# Designing a minibinder for a HicB family antitoxin

A tryptophan on a beta strand marks the binding site of this target, a bacterial HicB family antitoxin from a type II toxin-antitoxin system. The site also includes other aromatic residues, several acidic side chains and a loop carrying an isoleucine and a cysteine. Every structure and outcome here is computed, and none is measured.

Target sequence: MSYEVQHFTICDGWINNWAVLNEDGSSEPETFATEAEAQAALDEFLAEIEEEIALGQRGEDEGYDPDEFRIVPTGAA

Starting binder, 82 residues: SPRRVIDFKGTFARLVEVLELFALRNGYGNPYVIELFELVKEIRENIERDFKKAERLYMKFLKVFKKLYDENRDDIEELIRQ

Computed backbone of the complex, before any changes:
Amino acid sequence: MSYEVQHFTICDGWINNWAVLNEDGSSEPETFATEAEAQAALDEFLAEIEEEIALGQRGEDEGYDPDEFRIVPTGAA
Amino acid sequence: SPRRVIDFKGTFARLVEVLELFALRNGYGNPYVIELFELVKEIRENIERDFKKAERLYMKFLKVFKKLYDENRDDIEELIRQ
Repeated sequence: MSYEVQHFTICDGWINNWAVLNEDGSSEPETFATEAEAQAALDEFLAEIEEEIALGQRGEDEGYDPDEFRIVPTGAA
Repeated sequence: SPRRVIDFKGTFARLVEVLELFALRNGYGNPYVIELFELVKEIRENIERDFKKAERLYMKFLKVFKKLYDENRDDIEELIRQ
């Protein structure tokens, strides 16, 4: 049993577009053995985005809304 | 730690289709439509060379698209269903 992080989209609702970016520019989906691990990864991602905004590396209008993410078992709708 | 990203390419392509249909129906003069097409160009220019920059621009695209959507809910919902 694994977990995934889903993002809410205007056209398709909740989808799993959560990935890890490789050094060659390709990406691959990331899943988690536990909900706690998925939550920790999401928290780290959002903290990095907020740090980028604070450092001026990302515009304030280029951030993510935490409410647009959810953690569910892999394969759930 | 892993470098995590939102793979926006599929959802972006879909939103661009909706934007194009909206502009064909309603005209290209809306200020949000103008800004959105400028962002489409910038995102496409960066998606292969600088994915992180393209992703930041995509988030800005979403925020502007939400404004267009909020002012044109019925029209855009109909286009999404096409």

Each trial mutates the best design so far. Mutated residues always belong to the binder, and the partners they contact belong to the target.

## Trial 1

Binder Arg4, on the strand, lies against target Trp18 and Ala41 and forms salt bridges with Glu30 and Glu44. Ile80, in helix 4, touches Cys11. Do Arg4 to His and Ile80 to Met undermine the design?

Result: Yes, predicted binding weakens. His4 keeps Trp18 and hydrogen bonds to Glu30, while Met80 reaches both Ile10 and Cys11. Histidine is shorter than arginine and mostly uncharged, so the lost salt bridges are a likely cause.

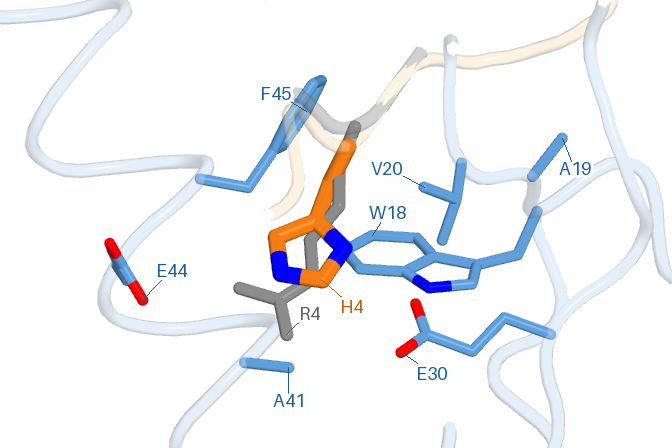
Arg4 to His near Trp18, Glu30 and Glu44, with the old side chain gray, the new one orange and target residues blue. In every panel, a dashed line is a polar contact in that particular model; the text goes by what most predictions agree on, which may be fewer bonds.

## Trial 2

Binder Ser1 hydrogen bonds to target Glu44. Arg56, in helix 3, rests against Arg58 and pairs with Glu62. What is the effect of Ser1 to Asp with Arg56 to His?

Result: Neutral, with predicted binding about the same. Asp1 makes a backbone hydrogen bond with Glu23, and His56 keeps only Arg58. New contacts, from binder Leu15 to Ile10 and binder Phe51 to Leu21, may offset the losses. Neither mutation is kept.

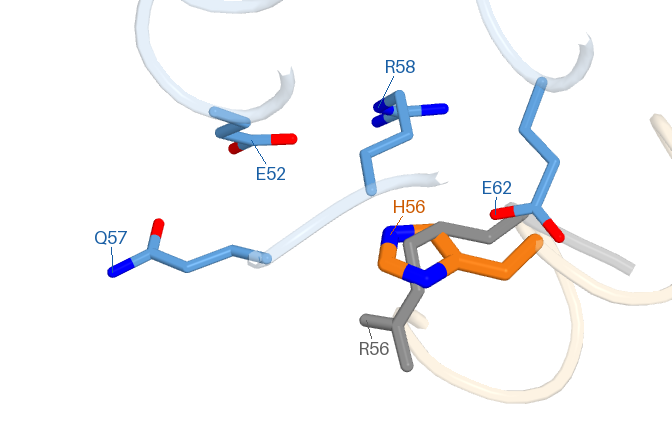
Arg56 to His near target Arg58 and Glu62.

## Trial 3

Binder Pro2, ahead of the strand, touches target Val20, and Arg4 bridges Glu30 and Glu44. Is binding tighter or looser after Pro2 to Asn and Arg4 to Ile?

Result: Looser, by prediction. Asn2 finds no lasting partner and Ile4 holds only Trp18. Neighbouring binder residues lose contacts too, suggesting that the whole segment sits less snugly.

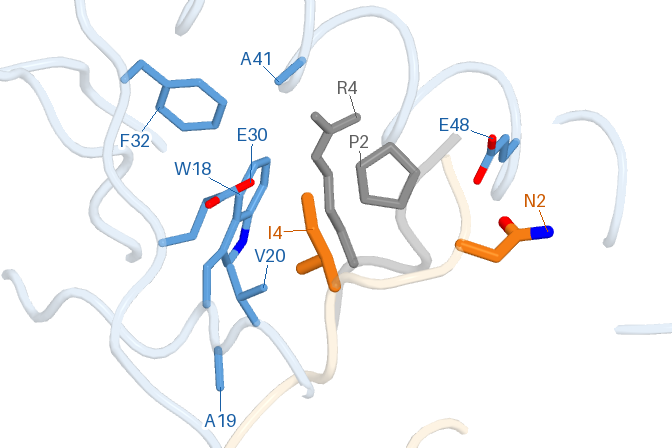
Arg4 to Ile and Pro2 to Asn near target Trp18, Val20 and Glu30.

## Trial 4

Binder Asp7, just past the strand, pairs its backbone with target Asn17. Glu55, in helix 3, forms a salt bridge with Arg58 and both touches and hydrogen bonds to Tyr64. Do Asp7 to Leu and Glu55 to Leu undermine the interface?

Result: Yes, predicted binding is far worse. The binder cannot be placed reliably on the target, so its new contacts are unknown. Leucine cannot reproduce the polar bonds of Glu55, which may contribute.

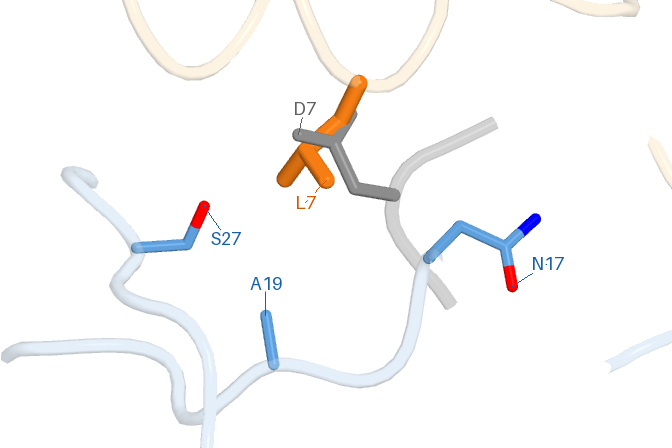
Asp7 to Leu near target Asn17, Ala19 and Ser27, with the variant laid onto the earlier design's pose.

## Trial 5

Binder Ile6, on the strand, nestles among target Asn17, Phe45, Tyr64 and Phe69, while Glu55 holds Arg58 and Tyr64. How do Ile6 to Leu and Glu55 to Arg affect binding?

Result: Very unfavourably, in the model. Leu6 keeps those partners and adds His7 and Trp18, but Arg55 has no stable contact, and binder Lys52 loses its salt bridge to target Glu52. Reversing the charge beside Arg58 probably unsettles helix 3.

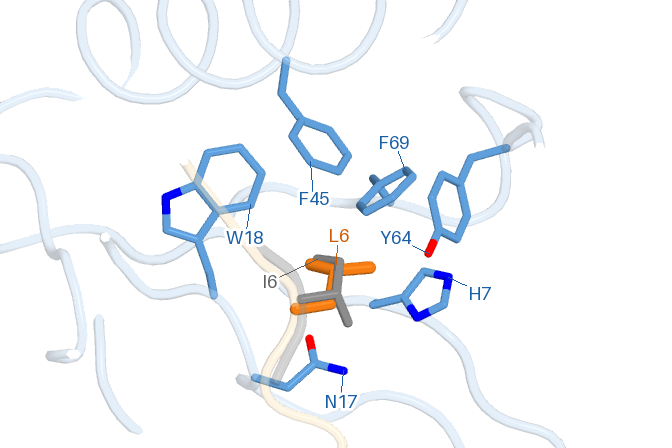
Ile6 to Leu among target Trp18, Phe45, Tyr64 and Phe69.

## Trial 6

In helix 3, binder Glu55 engages target Arg58 and Tyr64, and Phe65 leans on Ile10. Tighter or looser after Glu55 to Lys and Phe65 to Ala?

Result: Much looser, as computed. Lys55 puts a positive charge near Arg58, Ala65 no longer holds Ile10, and other contacts along the helix disappear. Repulsion and lost hydrophobic packing may both matter.

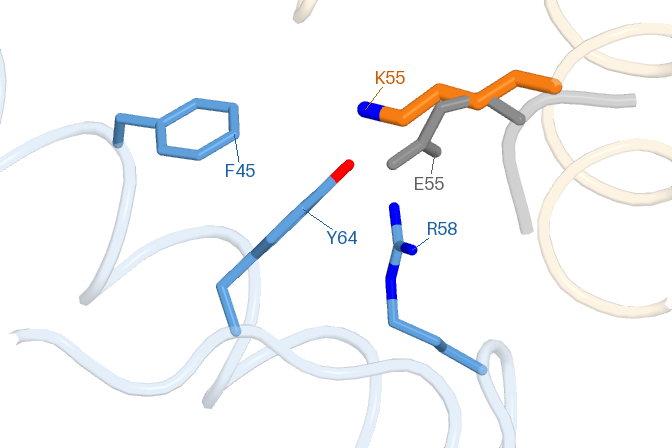
Glu55 to Lys near target Phe45, Arg58 and Tyr64.

## Trial 7

Binder Arg14, in helix 1, touches target Cys11 and forms a salt bridge with Asp12. Ile80 also meets Cys11. Do Arg14 to Phe and Ile80 to Met undermine the hold on the target?

Result: Yes, binding is expected to weaken. Phe14 keeps Cys11 but cannot pair with Asp12, while Met80 adds Ile10. The missing charge pair is a plausible cause, though Met80 has now appeared in two weaker variants and may carry its own cost.

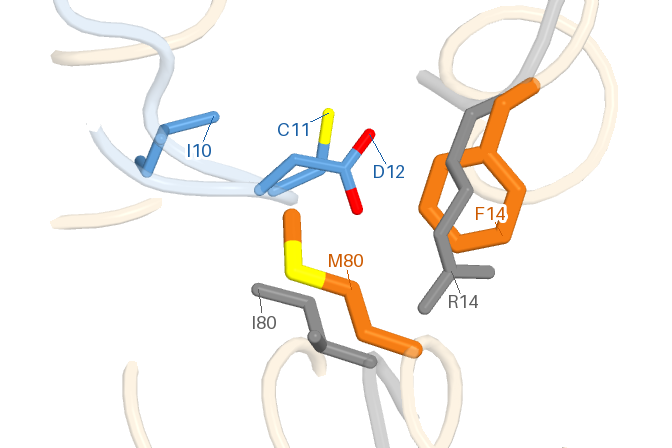
Ile80 to Met and Arg14 to Phe near target Ile10, Cys11 and Asp12.

## Trial 8

Binder Arg4 pairs with target Glu30 and Glu44, and Arg56 with Glu62. What is the effect of Arg4 to Tyr with Arg56 to Asp?

Result: Unfavourable, and predicted binding suffers greatly. Tyr4 spreads over Trp18, Val20, Glu30, Phe32 and Ala41 without forming salt bridges. Asp56 pairs with Arg58 but sits near the similarly charged Glu62. Broader packing apparently cannot make up for removing positive charges from these acidic surroundings.

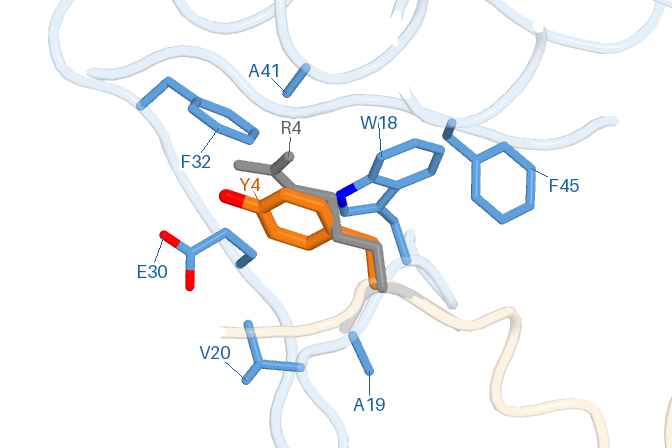
Arg4 to Tyr near target Trp18, Val20, Glu30 and Phe32.

## Trial 9

Binder Arg4 spans target Glu30 and Glu44 beside Trp18, and Ile80 touches Cys11. Tighter or looser after Arg4 to Lys and Ile80 to Gln?

Result: Looser, in the prediction. Lys4 retains Trp18 and the Glu30 salt bridge but loses Glu44 and Ala41. Its amine probably cannot span the glutamates as arginine's broad guanidinium group does. Gln80 still meets Cys11, although its polarity may suit that spot less well.

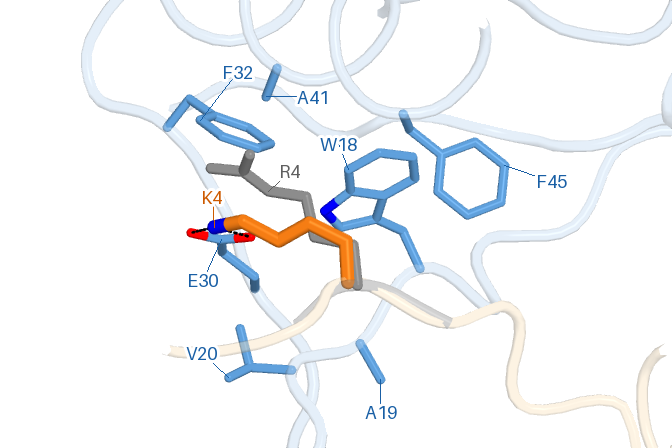
Arg4 to Lys near target Trp18, Glu30 and Ala41.

## Trial 10

Binder Arg4 contacts target Trp18, Glu30, Ala41 and Glu44, while Phe65 covers Ile10. Do Arg4 to Asn and Phe65 to Met undermine the best design so far?

Result: Yes, by a large predicted margin. Asn4 keeps only Trp18, Met65 merely grazes Ile10, and binder Arg3 loses its backbone bond to Leu21. The smaller side chains seem to loosen separate parts of the interface at once.

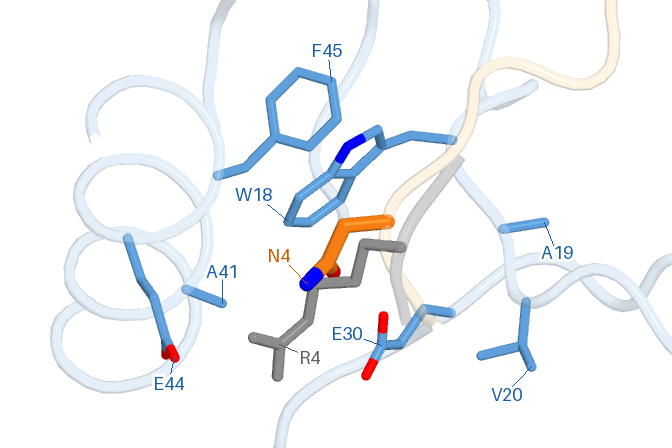
Arg4 to Asn near target Trp18, Glu30 and Glu44.

## Trial 11

Binder Lys52, in helix 3, pairs with target Glu52, as Arg4 does with Glu30 and Glu44. How does binding respond to Arg4 to Leu and Lys52 to Gln?

Result: Unfavourably, as modelled. Leu4 lies against Trp18, Ala19 and Glu30, Gln52 has no consistent partner, and binder Arg56 loses its salt bridge to Glu62. Weaker attraction to the acidic surface is the likely reason.

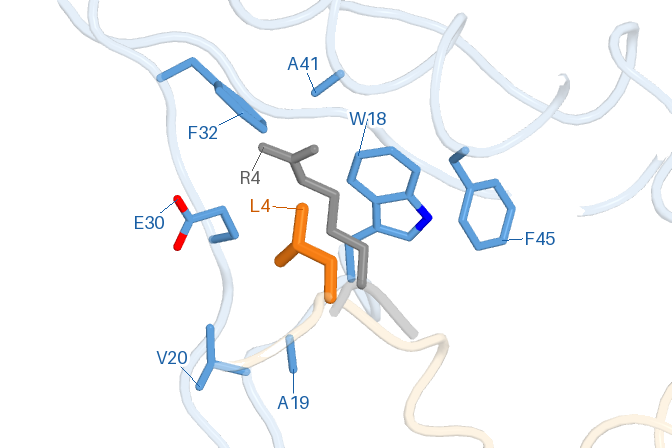
Arg4 to Leu near target Trp18, Ala19 and Glu30.

## Trial 12

At either end of the binder's strand, Arg4 holds target Glu30 and Glu44, and Asp7 bonds to the Asn17 backbone. Tighter or looser after Arg4 to Ile and Asp7 to Tyr?

Result: Looser binding is predicted. Tyr7 preserves the backbone bond and adds Ala19, while Ile4 keeps only Trp18. Binder Arg3 picks up Glu30 but leaves Leu21, apparently an incomplete substitute for Arg4. The starting sequence remains the best design so far.

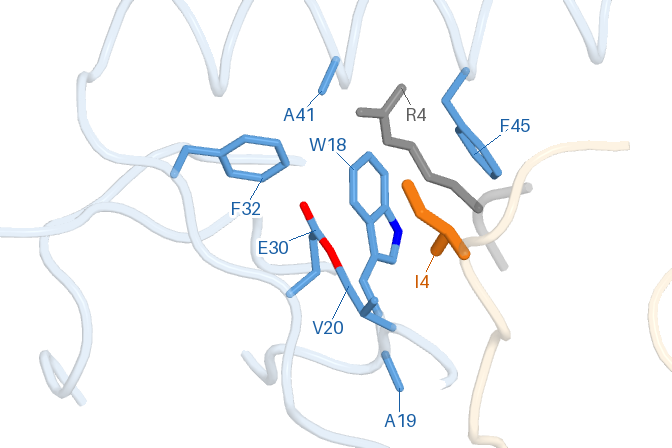
Arg4 to Ile near target Trp18, Ala19 and Glu30.

## Trial 13

Binder Val5, on the strand, pairs its backbone with target Ala19 and touches Ala19 and Leu21. Lys60, in helix 3, rests on Asp61. Do Val5 to Ile and Lys60 to Arg undermine the design?

Result: No, they build on it, improving predicted binding, and both are carried forward. Ile5 keeps the same partners, Arg60 forms salt bridges with Asp61 and Glu62, and binder Ile6 gains Trp18. Fuller hydrophobic packing, the new charge pairs or both could be responsible.

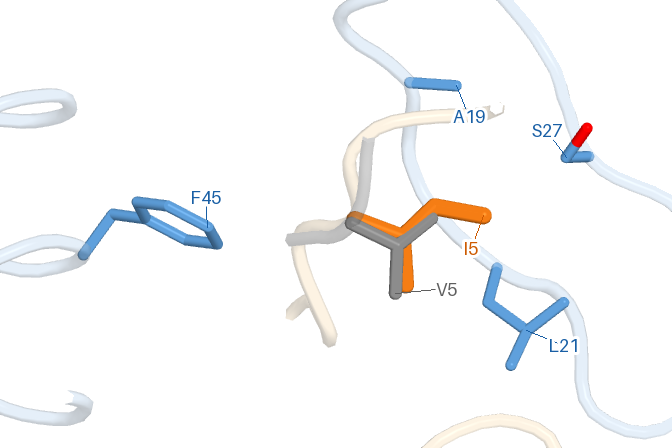
Val5 to Ile near target Ala19 and Leu21.

## Trial 14

Binder Arg3 touches target Leu21 and bonds to its backbone, while Ile6 sits among Trp18, Phe45, Tyr64 and Phe69. What is the effect of Arg3 to Ile with Ile6 to Pro?

Result: Unfavourable, with computed binding reduced. Ile3 only brushes Ala19, Pro6 keeps just Phe45 and Tyr64, and binder Ile5 loses its backbone bond to Ala19. Proline restricts the backbone and lacks an amide hydrogen, so it may distort the strand.

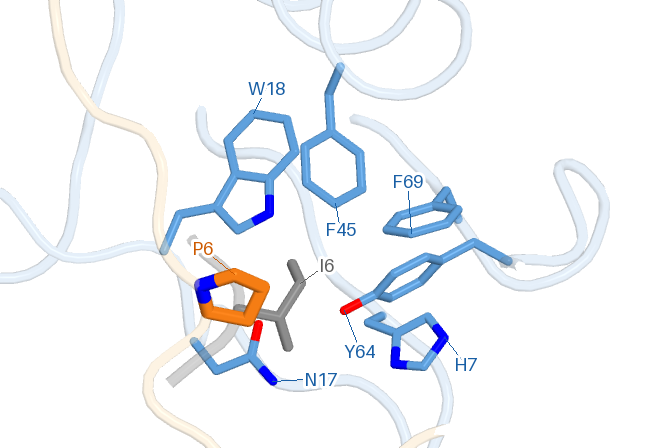
Ile6 to Pro among target Trp18, Phe45, Tyr64 and Phe69.

## Trial 15

Binder Leu15, in helix 1, touches target Ile10 and Cys11, and Arg60 pairs with Asp61 and Glu62. Tighter or looser after Leu15 to Tyr and Arg60 to Asp?

Result: Tighter, by prediction, and both mutations are kept. Tyr15 covers Thr9, Ile10 and Cys11 and hydrogen bonds to the Ile10 backbone, while binder Val18 gains Cys11. Asp60 gives up the salt bridges and sits against the negative Glu62. Tyrosine's ring and hydroxyl plausibly outweigh that cost, although neither mutation is tested alone.

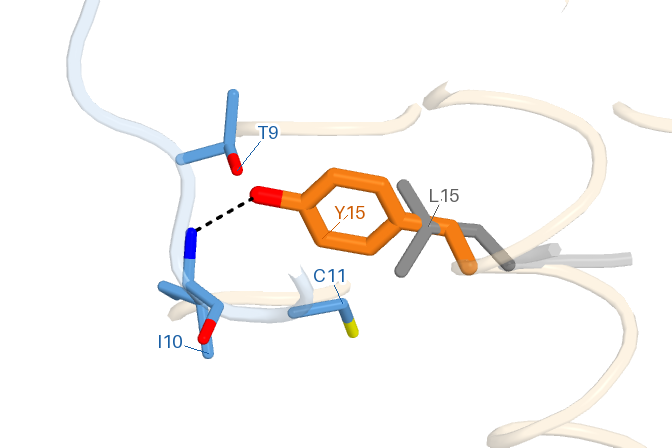
Leu15 to Tyr near target Thr9, Ile10 and Cys11.

## Trial 16

Binder Thr11, in helix 1, touches target Thr9 and Ile15 and hydrogen bonds to Asp12. Lys66, in helix 3, grazes Ile10. Do Thr11 to His and Lys66 to Ile undermine the best design so far?

Result: Yes, predicted binding falls sharply, and neither is kept. His11 meets Thr9, Ile15 and Asn17 but loses the Asp12 bond, and binder Lys63 loses its salt bridge to Asp61. Ile66 still only grazes Ile10. The histidine ring may be too bulky here.

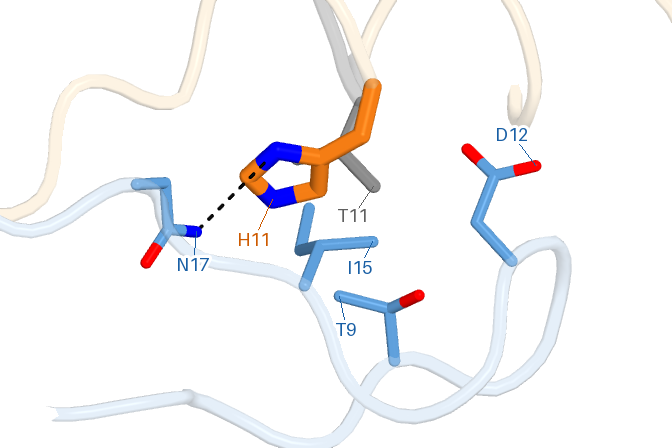
Thr11 to His near target Thr9, Asp12, Ile15 and Asn17.

## Trial 17

Binder Thr11 contacts target Thr9, Asp12 and Ile15, and Lys63, in helix 3, pairs with Asp61. How do Thr11 to Ala and Lys63 to Arg affect binding?

Result: Favourably, with predicted binding improved, and both are kept. Ala11 only skims the same neighbours, and Arg63 maintains the Asp61 salt bridge. The contacts do not clearly explain the gain. A small residue at position 11 might ease crowding, which would also fit the histidine result.

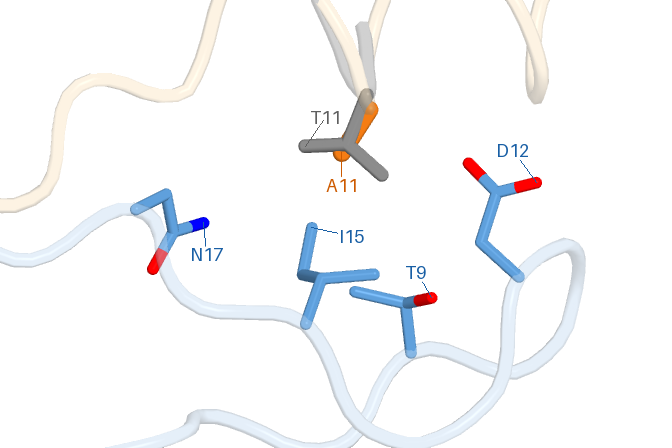
Thr11 to Ala near target Thr9, Asp12 and Ile15.

## Which design is best overall?

The design from trial 17 is predicted to bind far better than the start, with a confidently modelled interface. It carries Val5 to Ile, Thr11 to Ala, Leu15 to Tyr, Lys60 to Asp and Lys63 to Arg.

Final sequence: SPRRIIDFKGAFARYVEVLELFALRNGYGNPYVIELFELVKEIRENIERDFKKAERLYMDFLRVFKKLYDENRDDIEELIRQ

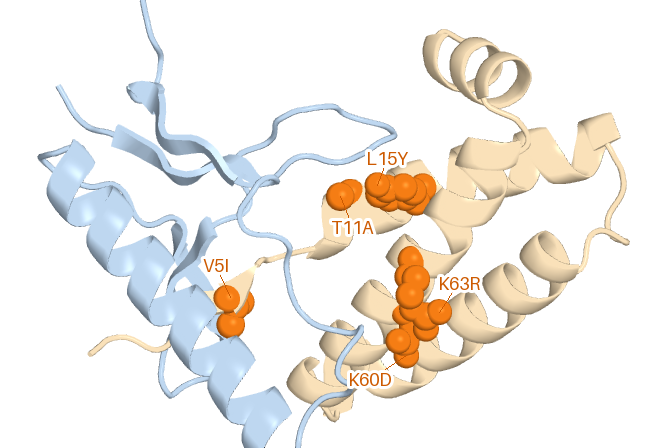
The final complex, with the target pale blue, the binder pale orange and side chains that differ from the start as orange spheres.

## What does this target want from a binder?

Because mutations come in pairs, preferences at single positions are inferences. The predictions favour a binder strand whose backbone, with its flanking residues, pairs with target Asn17, Ala19 and Leu21. Arginine at binder position 4 lies on Trp18 and bridges Glu30 and Glu44. Branched hydrophobic residues suit positions 5 and 6, with Ile6 reaching the target's aromatic cluster.

In helix 3, they favour Glu55 facing target Arg58 and Tyr64, and positive side chains at binder positions 52 and 63 facing target Glu52 and Asp61. Position 60 tolerates either charge. Around the target loop from Thr9 to Asp12, they favour a small residue at binder position 11, arginine at 14, tyrosine at 15 and hydrophobic bulk from Phe65 and Ile80.

The predictions argue against replacing binder Arg4, even with lysine, and against neutralising or reversing Glu55. They also disfavour proline in the strand, a bulky residue at position 11 and a smaller one at 65.